# Editing a nanobody against a Facklamia DUF1934 protein

The surface this nanobody covers is a set of β-strands and adjoining loops, where aromatic and aliphatic side chains lie among polar and acidic ones. It belongs to the target, a DUF1934 domain-containing protein from Facklamia. All structures and binding outcomes here are computed rather than measured.

Target: MEVSQKTIHVQQSIKDQEGQIQDTLNQIAQAEIIHLKSFSRLCYQDVSDEQVILKWLKNDSNDWLLEIRKNQGIFTFCETYPTQVNYQTQMGPITFKIQTKQLMIVQEQDRFQIELEYDLSQAEEAFGSYHFQLKFND

Starting binder: QVQLVESGGGMVQPGGSLRLSCAASGFSHGPVILSWVRRAPGKGPEWVSTISLSGDNTNYADSVKGRFTISRDNAKNTLYLQMNSLKPEDTALYYCAALERPGFGPHWGQGTQVTVSS

This is the structural model for those sequences.
């Protein structure tokens, strides 16, 4: 098991149902990265000091599968099929349907990047469109 | 700045009815998912009901199903809770909550007190 520490740059942007670009959140964080035989894992703390765990692998169809685990739920992303998350908050459970629009993962010896675009809906009603980017260079 | 202001609480006898309102304003991203959450004396928060963006889809805790009805008026940015057949165990501070963006915590009002007693 090989554990490394990296300084990562995370960017998150949202659009509402009117298509307006809303907040863009940028964060520089320290991450632990572990490469295992069947998947890779990255862990960091977000701006609220909550743990975020990313796992990614190629599935049997050679598609990227990305899982982002947060306290509120596990978000699974794959371009070829929709997924769901049971989003837990103090205001009660909310089920979101996830439609992955783009998922690109670049893994090079001195460069790493995740580029993710997805839509959320709740009860078949469009909730928003999101962009997630995580990267580091050596 | 997001503001959520509850009203309509009060004292009622068992079997009575109340209608709660929550005036919502200051959201940057349009309509939001809205919930009622209650906190009884000495207890933690208990989810009561959630309503979708349009108001077309509702969900309730088992303890209130058939007695409470959540609704919203998006033209007025107002959330409602019609509470019928009230029981002493419904006594609580009732909060309006709004989810504007996933990954960030919900917005909360200050609450309105409902007391059900003889």

Numbering is sequential along each chain and follows no antibody scheme. Each mutant is made from the working design, the best binder so far.

## P102->R

Problem: If P102->R were built, would it beat the starting binder?

Solution: Most likely, yes. In CDR3, proline rests against target Y87, L120, F127 and Y130, whereas arginine meets target I14. Binder R101 trades its salt bridge to target D23 for contacts with target F127, G128 and Y130. Removing the rigid proline may let the loop settle better. This mutant becomes the working design.

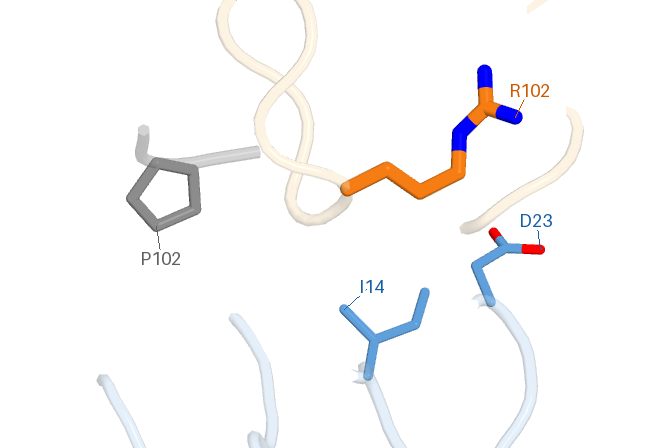
P102->R near target I14 and D23, with the old binder laid onto the new pose (old side chain gray, new orange, target residues blue). In every panel, a dashed line is a polar contact in that particular model; the discussion ignores those that don't recur across predictions.

## L99->I/R101->Y

Problem: What would you expect from L99->I/R101->Y in CDR3?

Solution: Expect weaker binding. Isoleucine exchanges target F96 for I94. Tyrosine adds contact with target I14 but lacks arginine's hydrogen bond to the backbone of target K15. Either loss could matter, and neither edit is kept.

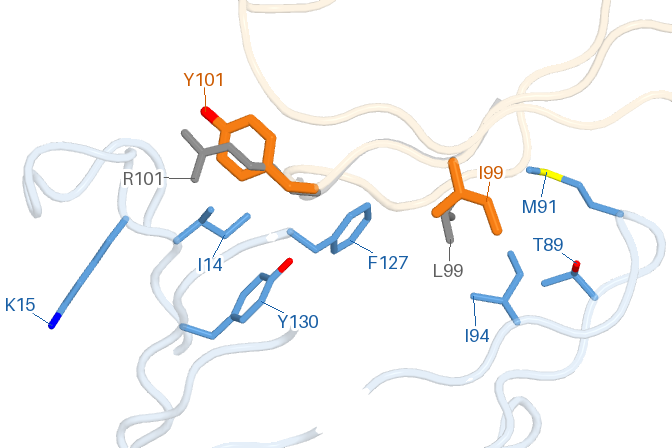
L99->I/R101->Y with target I14, K15, I94 and F127.

## R102->Y

Problem: Does R102->Y cost us any predicted binding?

Solution: Yes, binding is predicted to weaken. Tyrosine leaves target I14 for target Q12, L25, V47, S48 and K70, and the binder adopts a different pose. The new contacts apparently do not make up for the old arrangement, so arginine stays.

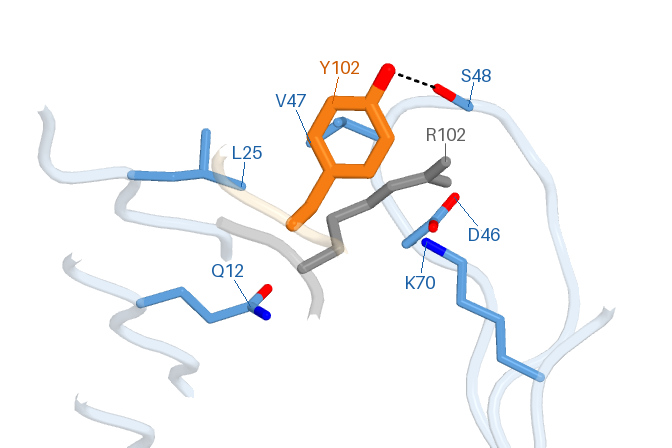
R102->Y with target Q12, L25, S48 and K70, the old binder laid onto the new pose.

## R101->N/P106->E

Problem: Would R101->N/P106->E outdo the working design?

Solution: Most likely, yes. The short amide of N101 hydrogen-bonds to the target backbone at F127, where arginine bonds at K15. E106 keeps proline's contact with target M91 and adds T89. Binder F104 also settles against target Y87 and F96, and binder P31 against target F127. Both CDR3 edits carry forward, their separate contributions unknown.

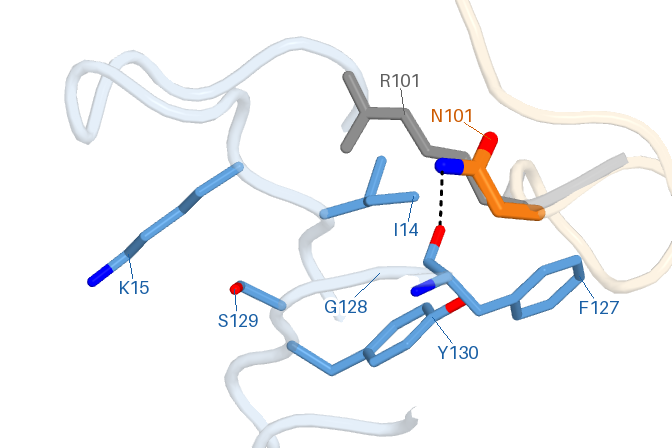
R101->N with target I14, K15, F127 and Y130.

## L53->R/A97->R/A98->S

Problem: What should happen if L53->R/A97->R/A98->S is applied?

Solution: Expect much weaker binding. In CDR2, R53 gives up leucine's packing against target E125 and F127 and bonds to the backbone of target A126. In CDR3, R97 loses alanine's close fit with target M91, while position 98 remains peripheral. The pose shifts, and binder W108 also loses M91. A long, charged side chain may not fit beside that methionine, though no edit is isolated. All are dropped.

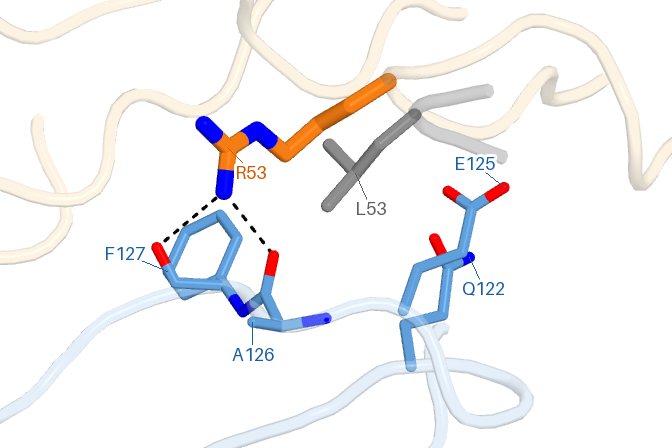
L53->R with target E125, A126 and F127.

## P31->N/S54->K

Problem: Is there a price for P31->N/S54->K?

Solution: No, predicted binding holds. In CDR1, N31 loosens proline's contact with target F127. In CDR2, K54 replaces serine's side-chain hydrogen bond to target E125 with packing, while its backbone bond survives. A positive charge near this acid brings no evident gain, and the working design stands.

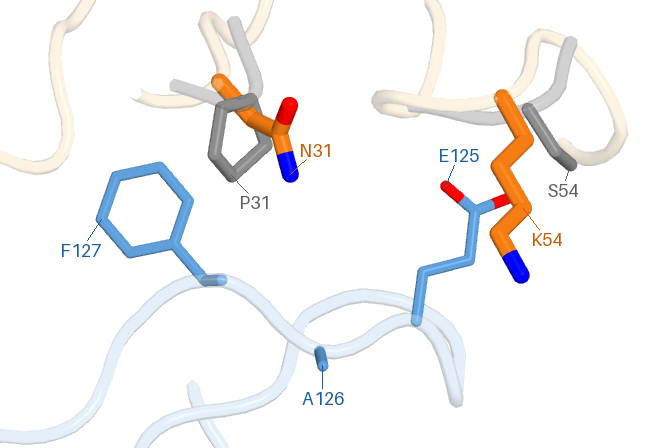
P31->N/S54->K with target E125, A126 and F127.

## T50->R/S52->G

Problem: If built, would T50->R/S52->G beat the working design?

Solution: Probably not; it is predicted to fall short. In CDR2, glycine removes serine's hydrogen bond to target E125. Where threonine only grazes target M91, R50 bonds to its backbone and reaches target I94, but binder S35 loses its own bond to M91. Arginine may simply displace an existing interaction. Neither edit is kept.

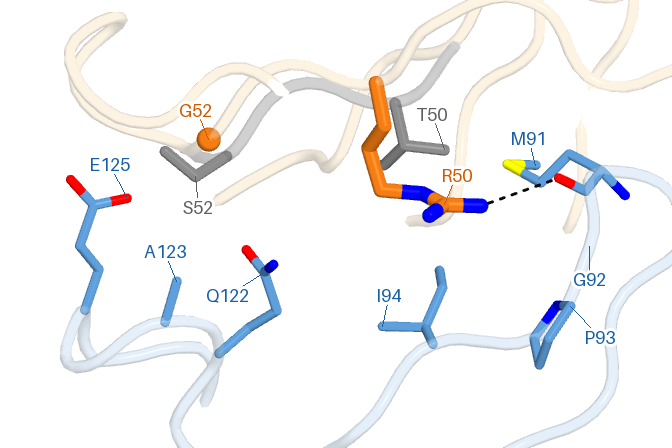
T50->R/S52->G with target M91, I94 and E125.

## L34->Y/N57->L/L99->A

Problem: What would you expect of L34->Y/N57->L/L99->A, one edit in each CDR?

Solution: Expect a large drop in binding. A99 retains target M91 but no longer reaches the target aromatics Y87, F96 and F127. L57 stays against target A123 without asparagine's hydrogen bond to target E125, and position 34 hardly meets the target either way. Lost aromatic packing is a plausible contributor. The mutant is set aside.

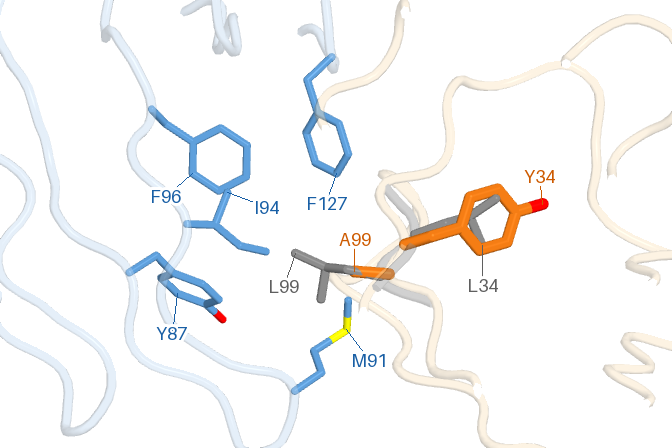
L34->Y/L99->A with target Y87, M91, F96 and F127.

## P31->N/D56->G

Problem: Does P31->N/D56->G cost anything?

Solution: No, modelled binding is about the same. Glycine removes a CDR2 negative charge close to target E125, while N31 again slackens the contact with target F127. Relieved repulsion might offset lost packing, or both might matter little. The working design is unchanged.

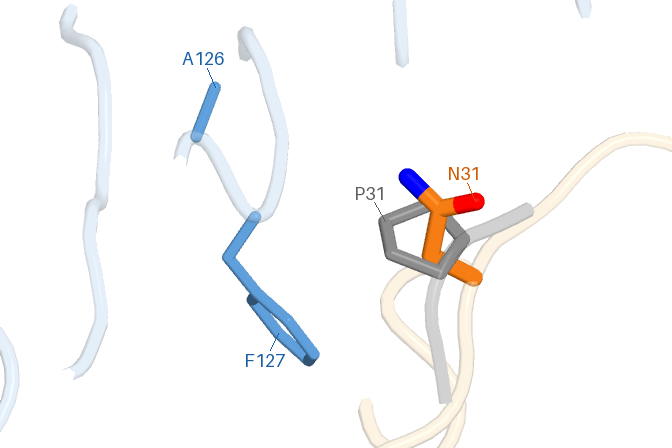
P31->N with target A126 and F127.

## N101->L

Problem: Would an N101->L mutant surpass the working design?

Solution: Probably not; computed binding is weaker. Leucine lies against target I14, G128 and Y130 and preserves the backbone bond to Y130, but loses asparagine's packing and hydrogen bond with target F127. This lone edit suggests that a polar group meeting the target's backbone is worth more here than hydrophobic bulk. Asparagine stays.

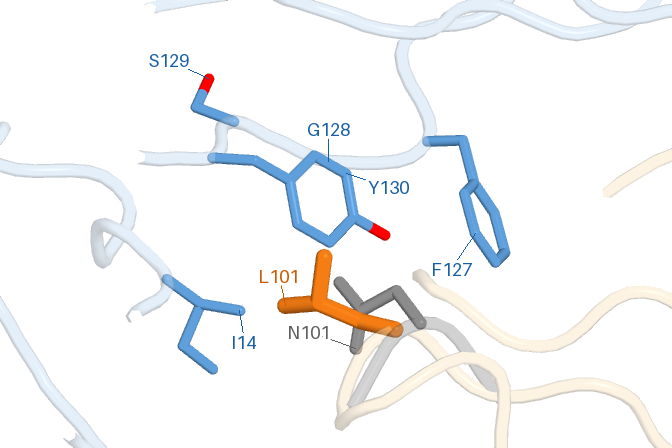
N101->L with target I14, F127, G128 and Y130.

## I33->M/T50->A

Problem: How should binding respond to I33->M/T50->A?

Solution: Expect it to weaken. In CDR1, methionine meets the same target residues as isoleucine: I94, F96, Q122 and F127. A50 loses threonine's faint contact with target M91. Nearby, binder S35 stops packing against M91 and binder L99 loses target F96, so the cost may lie in disturbed neighbors. Both edits are discarded.

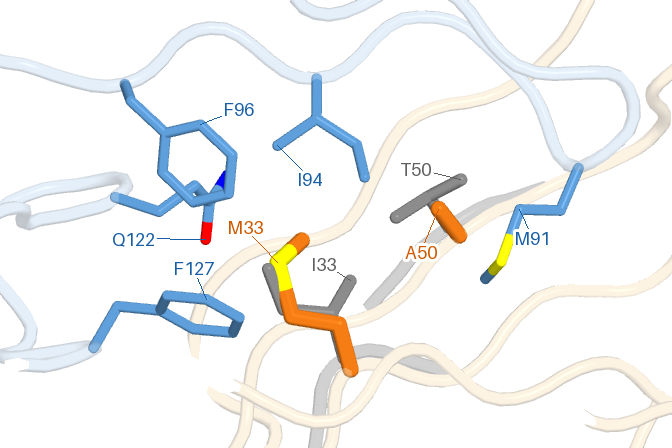
I33->M/T50->A with target M91, I94, F96 and F127.

## L99->V

Problem: Do we give anything up with L99->V?

Solution: Yes, predicted binding falls. Valine touches target M91 and I94 but loses leucine's contacts with target Y87, F96 and F127. Binder S35 also loses its bond to target M91. Leucine's reach and shape seem to matter, since isoleucine, alanine and valine all miss target F96. Leucine is retained.

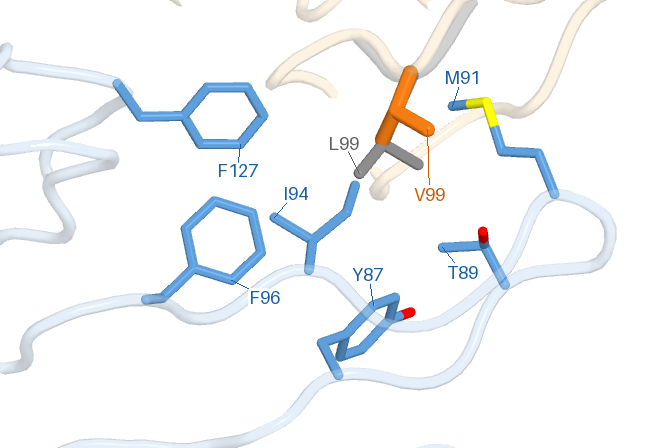
L99->V with target Y87, M91, F96 and F127.

## L53->V/E100->G/R102->Y

Problem: Assuming L53->V/E100->G/R102->Y were made, would it beat the working design?

Solution: Probably not; it is predicted to fall far short. Beforehand, binder L53 contacts target E125 and F127, binder E100 skims F127, and binder R102 touches target I14 and forms a salt bridge with target D23. The mutant cannot be placed reliably on the target, so there are no new contacts to explain the result. It is dropped.

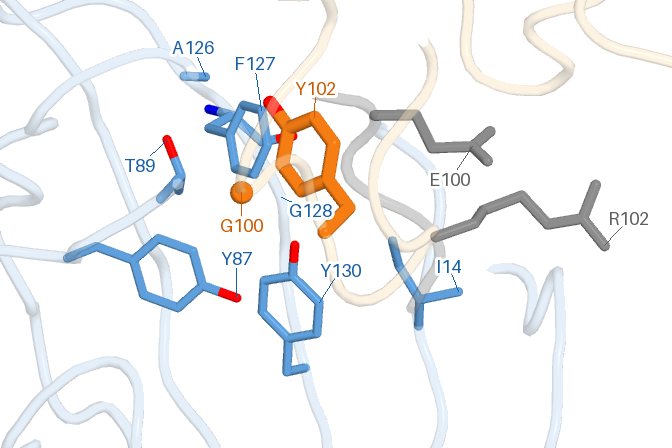
E100->G/R102->Y with target I14, Y87 and F127, the mutant laid onto the earlier design's pose.

## L53->V/E100->D

Problem: What would you expect with L53->V/E100->D?

Solution: Expect roughly unchanged binding. Valine sheds leucine's packing against target E125 and F127 but keeps the backbone bond to E125, suggesting that the packing is dispensable. D100, like glutamate, only brushes target F127. The working design stays as it is.

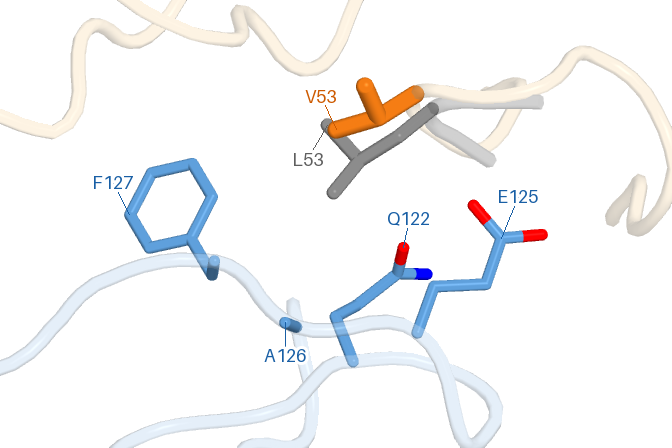
L53->V with target Q122, E125 and F127.

## L34->I/S35->G/N101->Q

Problem: Does L34->I/S35->G/N101->Q carry a cost?

Solution: Yes, a large loss of binding is predicted. In CDR1, G35 gives up serine's hydrogen bond and packing with target M91, while position 34 stays marginal. Binder L99 and W108 lose M91 too. Q101, one carbon longer than asparagine, misses the bond to the backbone of target F127. Both sites may contribute, and no edit is kept.

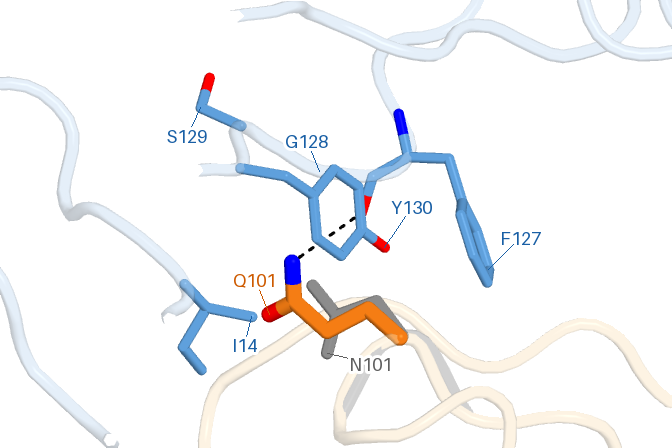
N101->Q with target I14, F127, G128 and Y130.

## L53->V/D56->G/G103->F

Problem: Would L53->V/D56->G/G103->F improve on the working design?

Solution: Most likely, yes. In CDR3, glycine has no stable target contact, whereas F103 spreads its ring over target Q12, D23, T24 and L25. V53 keeps its backbone bond to target E125, and G56 removes the like charge beside it. Those two edits appear earlier in mutants with unchanged predictions, which points toward phenylalanine without isolating it. All three carry forward.

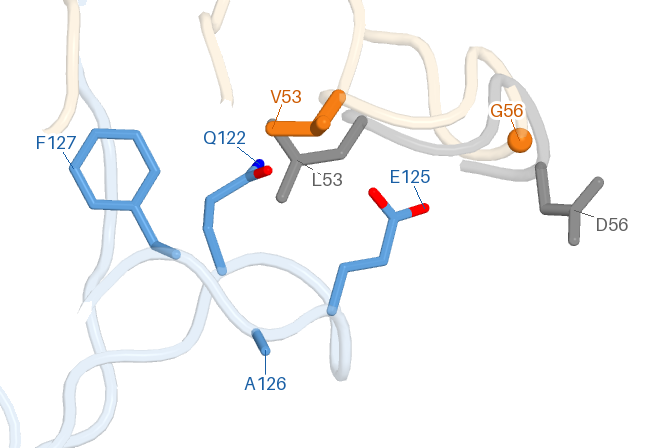
L53->V/D56->G with target Q122, E125 and F127.

## S28->T/S54->R/N57->Y

Problem: What should follow from S28->T/S54->R/N57->Y?

Solution: Expect about the same binding. Position 28, in CDR1, has no lasting target contact either way. R54, like lysine earlier, swaps serine's side-chain bond to target E125 for packing and keeps the backbone bond. Y57 rests on target A123 as asparagine does. The edits appear tolerated but are not adopted.

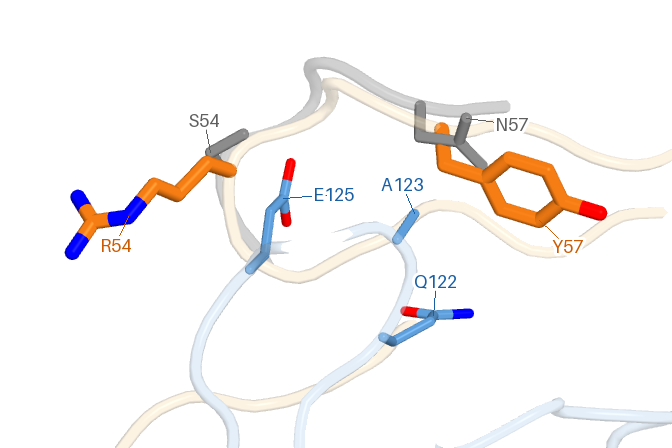
S54->R/N57->Y with target Q122, A123 and E125.

## The final design and what the target wants

The best design is L53->V/D56->G/R101->N/P102->R/G103->F/P106->E. It is predicted to bind far better than the starting binder, with a confidently modelled interface.

Final binder: QVQLVESGGGMVQPGGSLRLSCAASGFSHGPVILSWVRRAPGKGPEWVSTISVSGGNTNYADSVKGRFTISRDNAKNTLYLQMNSLKPEDTALYYCAALENRFFGEHWGQGTQVTVSS

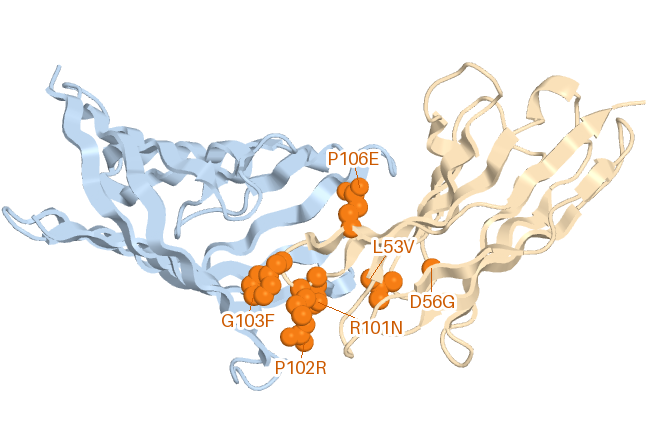
The final complex, with the target pale blue, the binder pale orange and side chains that differ from the start as orange spheres.

The predictions favor a binder that encloses target M91. Small S35 and A97 do this together with framework V37, W47 and W108, and the serine also bonds to the target's backbone. Beside them, binder I33, L99 and F104 supply hydrophobic side chains for the target patch around Y87, F96 and F127, with leucine preferred at 99.

In CDR3, the favored set is a short amide at 101 for the backbone of target F127, arginine at 102 beside target D23, and an aromatic ring at 103 against target Q12 and L25. Glutamate at 106 meets target T89 and M91. The evidence for 103 and 106 comes only from combined edits.

CDR2 holds target E125 through the S52 and S54 hydroxyls and the backbone of 53 and 54, and it tolerates some side-chain variety at 53, 54, 56 and 57. The predictions argue against valine at 99, leucine at 101 and tyrosine at 102. Less directly, combined edits warn against crowding target M91 with arginine at binder 50 or 97, and against removing the hydroxyls of binder S35 and S52.